User: My starting design is a nanobody against a bacterial DUF2203 family protein.

Target: MPFSDFRVFTIEEANALVPKIARLTERTQRRLDALGAPVDGDKDGLDDAARRIIETWARSVLVHGGQPKGVFTVDFRAPDPNLLWCWAPGERAICHRHFTWESFRDRVSISQRDDFWPGRN

Starting design: QVQLVESGGALVQPGGSLRLSCAASGFTFPPLIMRWYRQAPGKEREWVAGMLVFSGRTSYEDSVKGRFTISRDDARNTVYLQMNSLKPEDTAVYYCNVFSNPSYWGQGTQVTVSS

Folding the sequences together gives this model.
């Protein structure tokens, strides 16, 4: 799938998907927790298993139209082509955004009126 | 660029304590798995301790159980190894390893336990 074909989400559409993304992420975290403790000494085998679990999560996020970023963070394409709604585990709704040329750590609150964007709703 | 920098290694007498630190930068914290390894002169590198980050489950090599504790401070992007009741056989270079797909290694910090 070409990346230029990512689904565009209004903030309401992204918010409607958050419960599903959160459940996928929680299941993935439980699968990681079910890996054997590193007492086996087989670092490469454990790392390979963890990588496969994360890649399955990433594919599931892509199927729903999200863009997996870093470990368990997700961006959603906004109607403004320069803007991404962003989500991290524990967030109950979309409450942050960043520009497409920025990283997740540079994200700002959607309600930040004085610095970036007048808030609505 | 991902960087792991270990510190806190020192010369200490048997029975003493040290806390090693591993400061991380350049990747999205926290990683999935955090580990400590050590390598004594003339020996292969061996696993010492590990943590599965999302559960907090820890594990230890038998010879260090009850004496060493792995922990973390997410606000400082730092992994720790508290080492108590140190013995001469704990003398080694200690290495931090994290897996955040891929895995990364630090440069090591020297711990010497000697009278």
């Amino acid at each position: 799938m070409p990346f230029s074909d990512f689904r565009v989400f209004t903030i309401e559409e992204a918010n409607a998907l958050v419960p599903k993304i959160a459940r996928l992420t929680e299941r993935t975290q439980r699968r990681l927790d079910a890996l054997g403790a590193p007492v086996d000494g087989d670092k490469d085998g454990l790392d390979d298993a963890a990588r496969r679990i994360i890649e399955t999560w990433a594919r599931s996020v892509l199927v729903h139209g999200g863009q997996p970023k870093g470990v368990f963070t997700v961006d959603f394409r906004a109607p403004d082509p320069n803007l991404l709604w962003c989500w991290a585990p524990g967030e109950r709704a979309i409450c942050h955004r960043h520009f497409t040329w920025e990283s997740f750590r540079d994200r700002v609150s959607i309600s930040q009126r004085d610095d970036f964007w007048p808030g609505r709703n | 660029q991902v960087q792991l920098v270990e510190s806190g290694g020192a010369l200490v007498q048997p029975g003493g304590s040290l806390r090693l630190s591993c400061a991380a930068s350049g990747f999205t914290f926290p990683p999935l798995i955090m580990r400590w390894y050590r390598q004594a002169p003339g020996k292969e590198r061996e696993w010492v301790a590990g943590m599965l980050v999302f559960s907090g489950r820890t594990s230890y090599e038998d010879s260090v159980k009850g004496r060493f504790t792995i922990s973390r401070d997410d606000a400082r992007n730092t992994v720790y190894l508290q080492m108590n009741s140190l013995k001469p056989e704990d003398t080694a270079v200690y290495y931090c390893n994290v897996f955040s797909n891929p895995s990364y290694w630090g440069q090591g910090t020297q711990v010497t336990v000697s009278s």

How does it sit on the target?

Reply: All structures and binding outcomes here are computed, not measured. Numbering is sequential along each chain, with no antibody scheme.

The binder's CDR3 lies against the target helix carrying D47, A50 and R51. CDR1 touches target L46, I54 and V71 and forms a salt bridge to D47. CDR2 meets target D33, F72 and the loop at A37 and P38, where framework W47 also rests.

User: Binder G50 grazes target P38, and binder F99 lies against target D47, A50 and R51. Does G50R+F99Y make the binder stick better?

Reply: No, predicted binding is far worse, with no reliable pose. Arginine may be too large beside the target loop, though the tyrosine could also be responsible. Only improvements are carried forward, so the starting design stays.

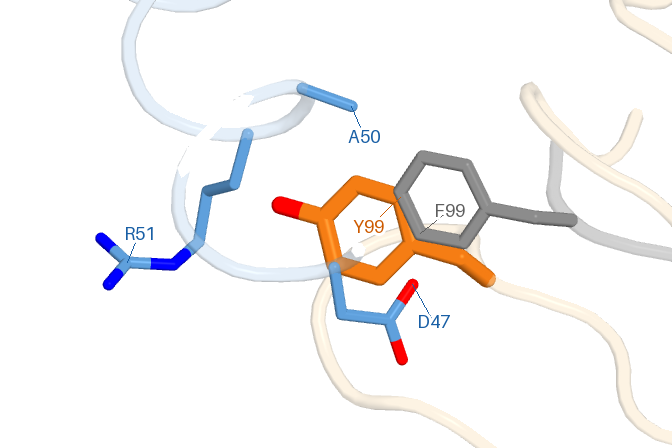
F99Y near target D47, A50 and R51, with the old side chain gray, the new one orange and target residues blue. These views use one predicted model apiece and draw its polar contacts as dashes; some don't hold up in repeat predictions, and the text doesn't count them.

User: Binder R35 pairs with target D47 and presses against the like-charged K43, which binder N97 just reaches. Is binding diminished in R35L+N97D?

Reply: Yes, greatly, in the prediction, and the binder finds no settled position. Leucine removes the repulsion but also the salt bridge, which may matter more.

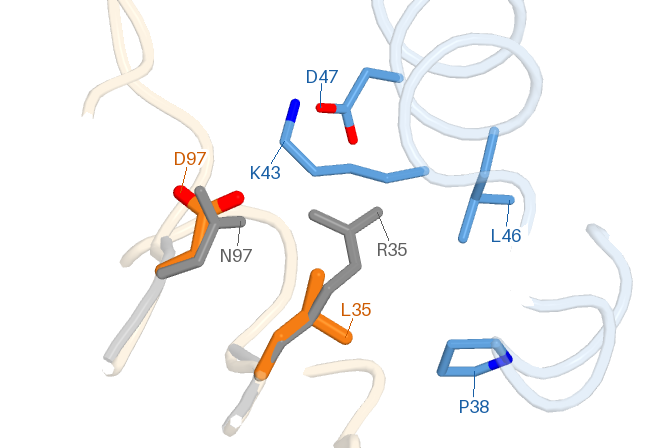
R35L+N97D laid onto the earlier pose, near target P38, K43, L46 and D47.

User: Binder F54 rests on target F72, and binder F99 on the target helix. Could F54R+F99I cost some grip?

Reply: Yes, the modelled grip loosens sharply, leaving no dependable contacts to inspect. Losing both aromatic rings may disturb two patches at once.

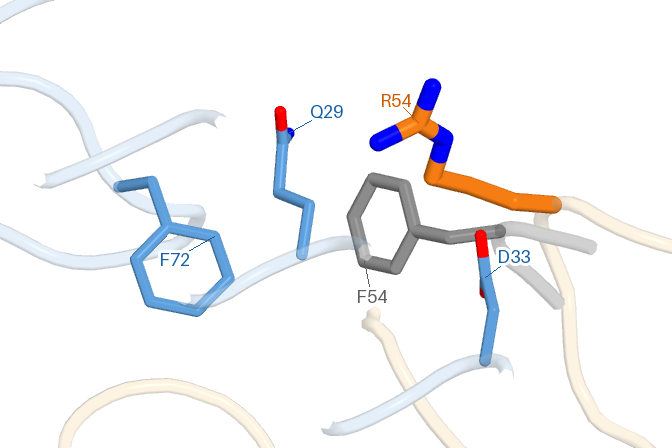
F54R beside target Q29, D33 and F72.

User: Binder L32 touches target I54 and V71, and binder S55 touches target D33. Would L32F+S55G hurt?

Reply: Yes, it is expected to weaken binding severely, and the pose is uncertain. Phenylalanine may fit the hydrophobic patch poorly, while glycine gives up the side chain beside the aspartate.

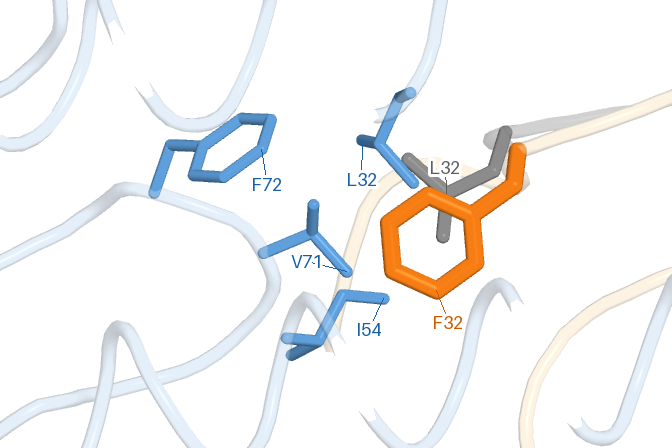
L32F laid onto the earlier pose, near target L32, I54, V71 and F72.

User: Binder R35, L52 and S55 meet target D47, P38 and D33, respectively. Is R35L+L52M+S55Y a help, a hindrance or neither?

Reply: A major predicted hindrance, with no convincing placement. The missing salt bridge is again a suspect, though the other two replacements could contribute.

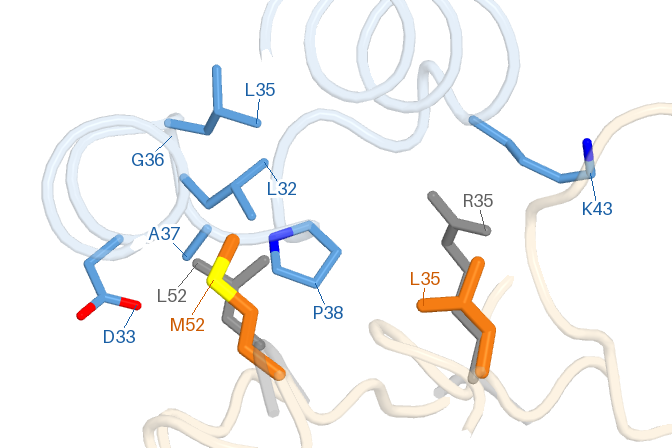
L52M+R35L laid onto the earlier pose, near target residues including D33, P38 and K43.

User: Binder F54 contacts target F72, while binder S59 skims target A37, P38 and V39. Does F54A+S59E improve binding?

Reply: No, computed binding is much worse, and the new contacts are unclear. Alanine probably leaves a gap where the ring was, and glutamate may put a charge against a nonpolar stretch of loop.

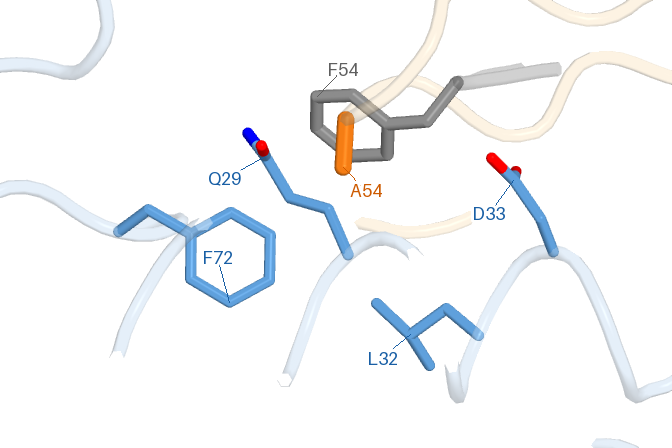
F54A beside target Q29, L32, D33 and F72.

User: R35L+N97G alters the binder's bridge to target D47 and its light touch on K43. Is binding diminished?

Reply: Yes, predicted binding falls steeply, with no trustworthy pose. R35L has now fared badly with three different sets of partners, which implicates it without isolating it.

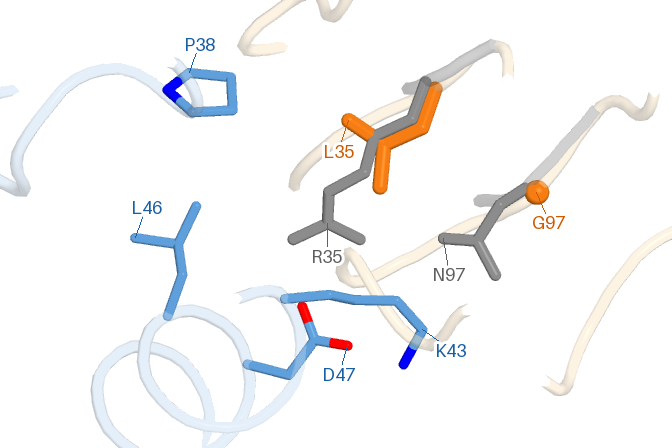
R35L+N97G laid onto the earlier pose, near target P38, K43, L46 and D47.

User: Binder R35 pairs with target D47, while binder R57 hydrogen-bonds to the backbone of target D33 and leans on A37. Could R35E+R57I loosen the grip?

Reply: Yes, drastically, as modelled, and no clear arrangement emerges. Glutamate would likely repel target D47, and isoleucine's side chain cannot donate a hydrogen bond.

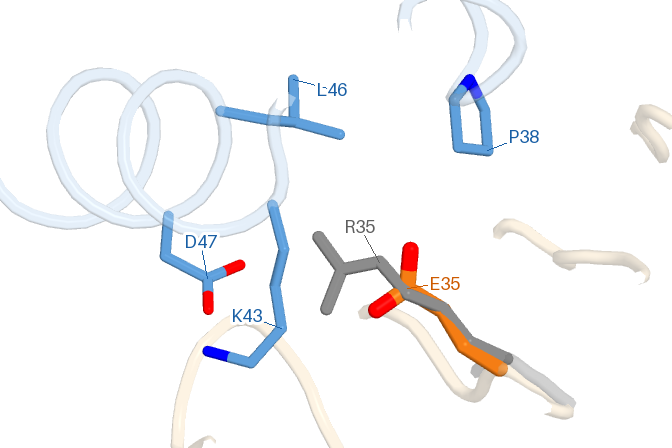
R35E laid onto the earlier pose, near target P38, K43, L46 and D47.

User: Binder G50 lies near target P38, and binder R57 holds target D33 and A37. Would G50P+R57Q hurt?

Reply: No, predicted binding holds roughly steady. Binder P50 rests on target P38, while binder Q57 hydrogen-bonds to the backbones of target D33 and A37 and lies along G36 and A37. Binder P30 and F54 also gain contacts with target V71 and L32, respectively. Glutamine apparently can stand in as a donor, but the extra contacts bring no clear gain, so the starting design stays.

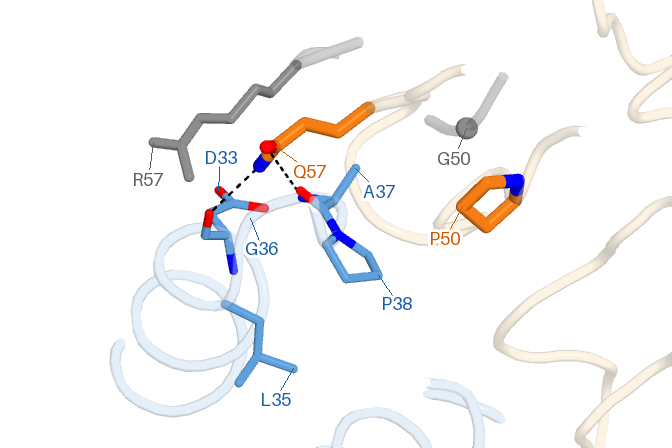
G50P+R57Q beside target D33, L35, G36, A37 and P38.

User: Binder L32 sits on target I54 and V71, and binder F99 on target D47, A50 and R51. What is the verdict on L32G+F99Y?

Reply: A predicted hindrance, with the pose in doubt. Glycine probably leaves the hydrophobic patch uncovered, although F99Y also appeared in an earlier loss.

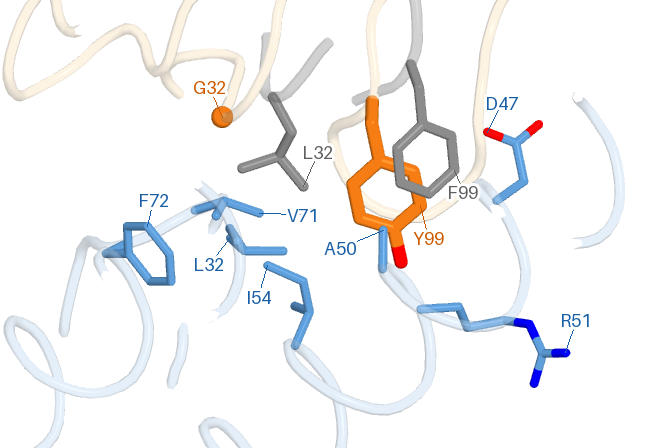
L32G+F99Y near target residues including D47, R51, I54 and V71.

User: Binder S55 touches target D33, and binder S103 hydrogen-bonds to target K43. Does S55D+S103D stick better?

Reply: No, it is predicted to bind far worse and cannot be placed reliably. Aspartate might suit the lysine, but the new charges could be repelled by target D33, D44 and D47.

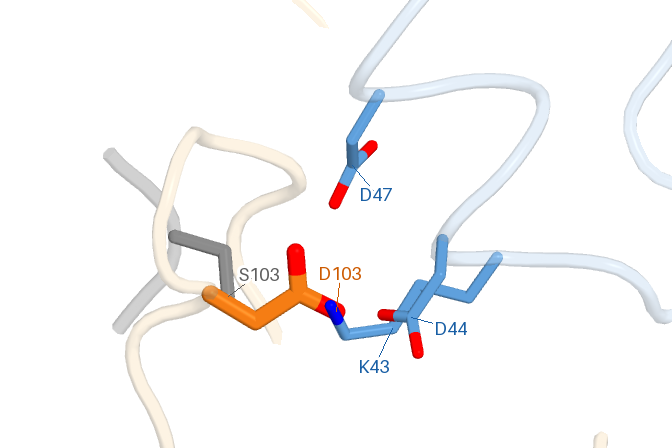
S103D laid onto the earlier pose, near target K43, D44 and D47.

User: Binder G50 grazes target P38, binder F99 covers the target helix, and binder S103 bonds to target K43. Is binding diminished in G50D+F99P+S103R?

Reply: Yes, modelled binding is greatly diminished, without a credible pose. Proline could distort CDR3, and arginine could repel target K43, but the effects cannot be separated.

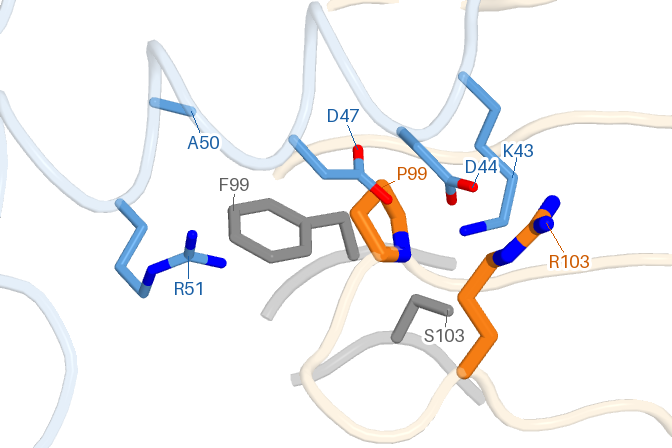
F99P+S103R laid onto the earlier pose, near target K43, D44, D47, A50 and R51.

User: Binder S59 skims the target loop, while binder N101 and S103 meet target R51 and K43. Could S59D+N101L+S103F cost some grip?

Reply: Yes, much of the predicted grip goes, and the placement is unresolved. Two hydrophobic side chains may be poor partners for this charged surface, and phenylalanine cannot keep serine's hydrogen bond.

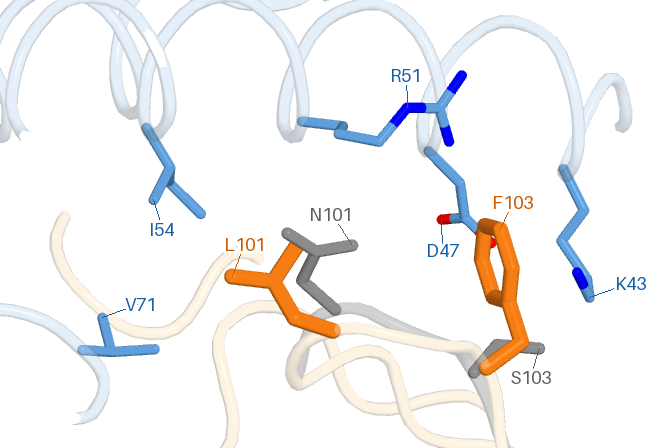
N101L+S103F laid onto the earlier pose, near target K43, D47, R51, I54 and V71.

User: Binder L32 contacts target I54 and V71, and binder F54 contacts target F72. Would L32I+F54H hurt?

Reply: No, it is expected to improve binding. Binder I32 keeps both contacts and adds target L32. Binder H54 lies against target Q29 and D33, hydrogen-bonding to the aspartate. Isoleucine's branching may fit the hydrophobic patch better, and histidine offers a ring that can engage its polar edge; either could explain the gain. This mutant becomes the best design so far.

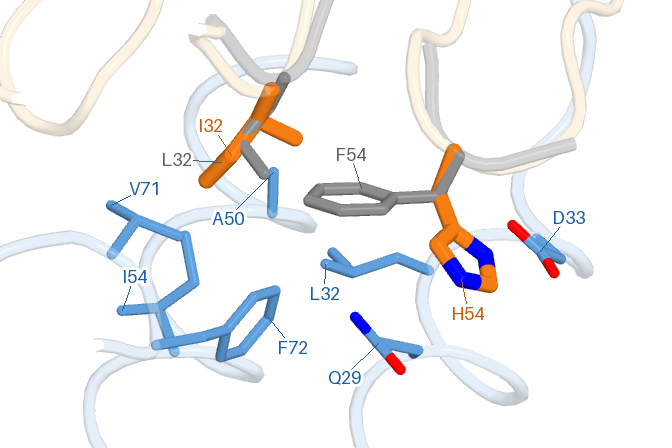
L32I+F54H near target residues including Q29, L32, D33, I54 and V71.

User: In that design, binder I33 and L52 touch target L46 and P38, respectively, and binder S55 touches target D33, bonding to it through its own backbone. Is I33F+L52T+S55N a help, a hindrance or neither?

Reply: A hindrance, by the prediction. The pose shifts, with binder F33 spanning target P38, L46 and A50 and binder N55 bonding to target D33. However, binder T52 hardly reaches target P38, binder I32 loses target L32, and binder R35 leaves target K43. The lost hydrophobic packing may outweigh the gains, and the mutant is dropped.

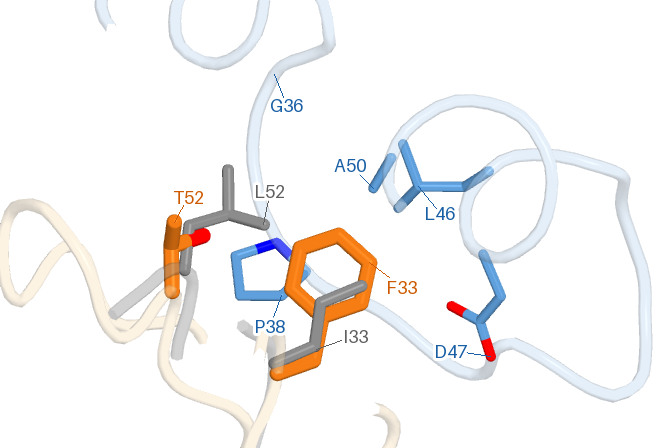
I33F+L52T with the old binder laid onto the new pose, near target G36, P38, L46, D47 and A50.

User: Binder P30 has no steady contact, binder S55 meets target D33, and binder F99 covers target D47, A50 and R51. Does P30G+S55N+F99L make it stick better?

Reply: Yes, predicted binding improves, and the pose shifts. Binder G30 brushes target K69, G70 and V71, binder N55 hydrogen-bonds to target D33, and binder L99 keeps only target D47. Binder F29 now rests on target I54 and W57, and binder R35 bonds to the backbone of target V39, away from the charge of K43. Binder I32 and I33 lose target V71 and L46, respectively.

A more flexible CDR1 and a smaller residue at binder position 99 may allow this reseating, but no replacement can be credited alone. All three join the best design so far.

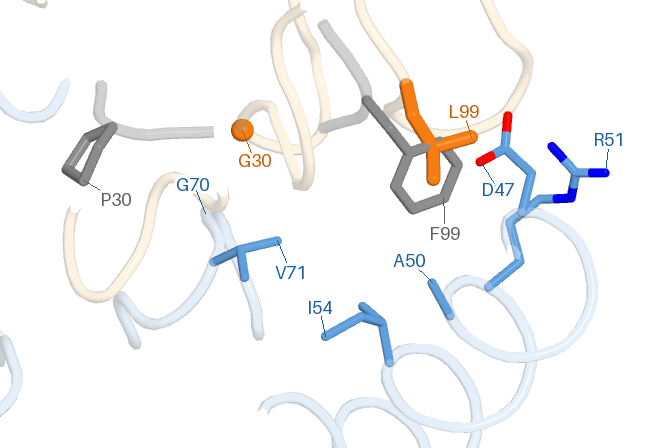
P30G+F99L near target D47, A50, R51, I54, G70 and V71.

User: Binder I33 now touches target P38, and binder P102 has no lasting contact. Is binding diminished in I33F+P102G?

Reply: No, computed binding is enhanced, and both are kept. Binder F33 spans target P38, L46 and A50, while binder G102 still has no steady partner. Binder I32 gains target A50, binder R57 trades its bond to target D33 for contact with A37, and binder N101 loses target R51.

The ring plausibly fills the space between the target's loop and helix, though glycine could help indirectly. Since I33F and S55N have each now appeared in a gain, L52T looks the likelier cause of their earlier setback, albeit in a different background.

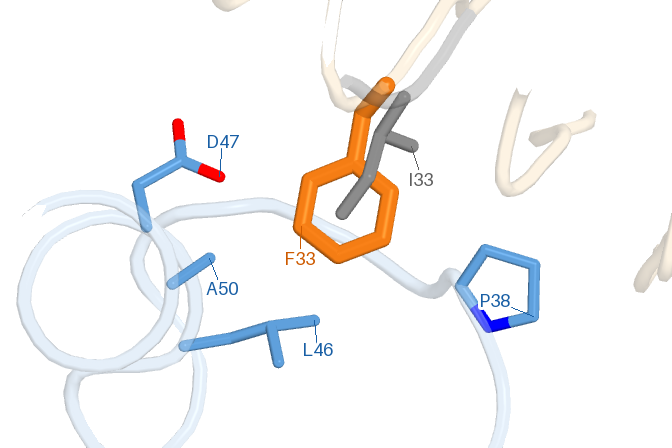
I33F beside target P38, L46, D47 and A50.

User: Binder I32 contacts target L32, A50 and I54, and binder L52 grazes target L32, D33 and P38. Binder H54 touches target Q29 and F72 and bonds to D33. Could I32L+L52T+H54Y cost some grip?

Reply: Yes, the predicted grip loosens greatly. Binder L32 meets target I54, V71 and F72, and binder T52 skims target D33 and P38. Binder Y54 touches target Q29, L32, D33 and F72, bonding to D33 and the Q29 backbone, and binder S103 bonds to target D47.

But binder F33 leaves target L46 and A50 for L32 and A37, and binder R35 loses its bond to target V39. Those central contacts may matter more than the new ones. The mutant is not kept.

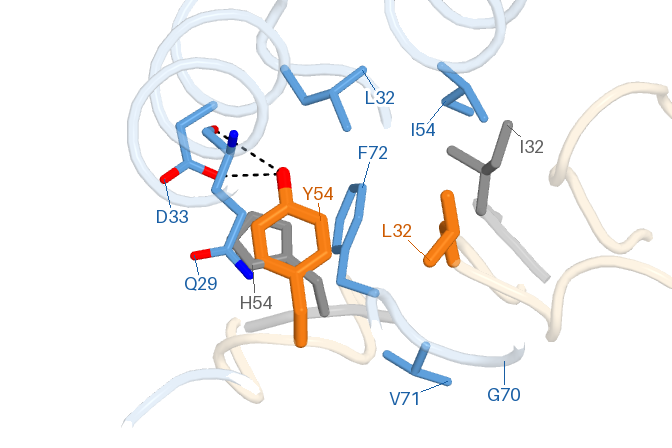
I32L+H54Y near target residues including Q29, D33, I54, V71 and F72.

User: Binder G50 and S100 only brush target P38 and R51, respectively. Would G50Y+S100G hurt?

Reply: Yes, it is expected to weaken binding greatly, so neither is kept. Binder Y50 presses on target A37 and P38, and binder G100 still grazes target R51. Binder R35 loses its bond to target V39, and binder Y37 loses both its packing and its bond with target D40. The bulky tyrosine may wedge the target loop away from them.

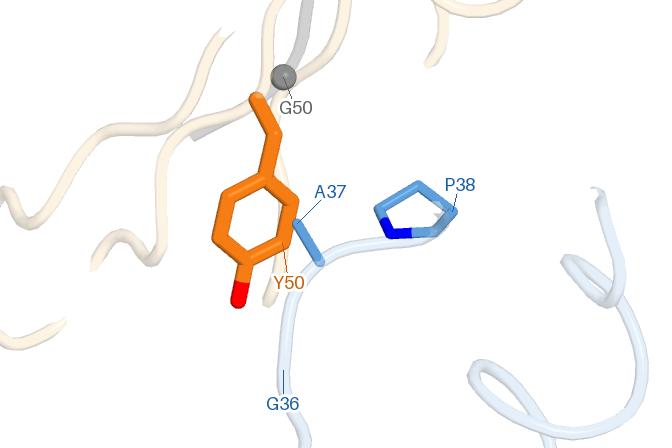
G50Y beside target G36, A37 and P38.

User: Which design is best overall?

Reply: The one carrying P30G+L32I+I33F+F54H+S55N+F99L+P102G. It is predicted to bind far better than the start, with a confidently modelled interface.

Final design: QVQLVESGGALVQPGGSLRLSCAASGFTFGPIFMRWYRQAPGKEREWVAGMLVHNGRTSYEDSVKGRFTISRDDARNTVYLQMNSLKPEDTAVYYCNVLSNGSYWGQGTQVTVSS

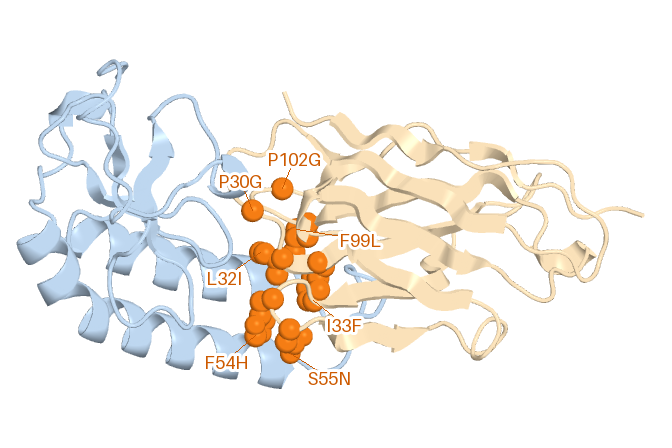
The whole final complex, with the target pale blue, the binder pale orange and side chains that differ from the start as orange spheres.

User: What does this target want from a binder?

Reply: The predictions favor a hydrophobic CDR1: binder F29 on target I54, W57, A58 and P68, a branched I32 on target L32, A50 and I54, and an aromatic F33 between target P38, L46 and A50. Binder G30 bonds backbone to backbone with target K69.

They also favor polar partners for the target's aspartates. Binder R35 bridges to target D47, binder H54 and N55 hydrogen-bond to target D33, and binder Y37 bonds to target D40. Binder R35, W47, R57 and S59 hold the target loop from G36 to D40, and leucine suffices at binder position 99 in this pose.

They disfavor losing binder R35, bulky or charged residues at binder position 50, threonine at 52, and acidic side chains facing the target's aspartates. Every mutant combines replacements, so these preferences remain inferences, and extra contacts do not by themselves mean better predicted binding.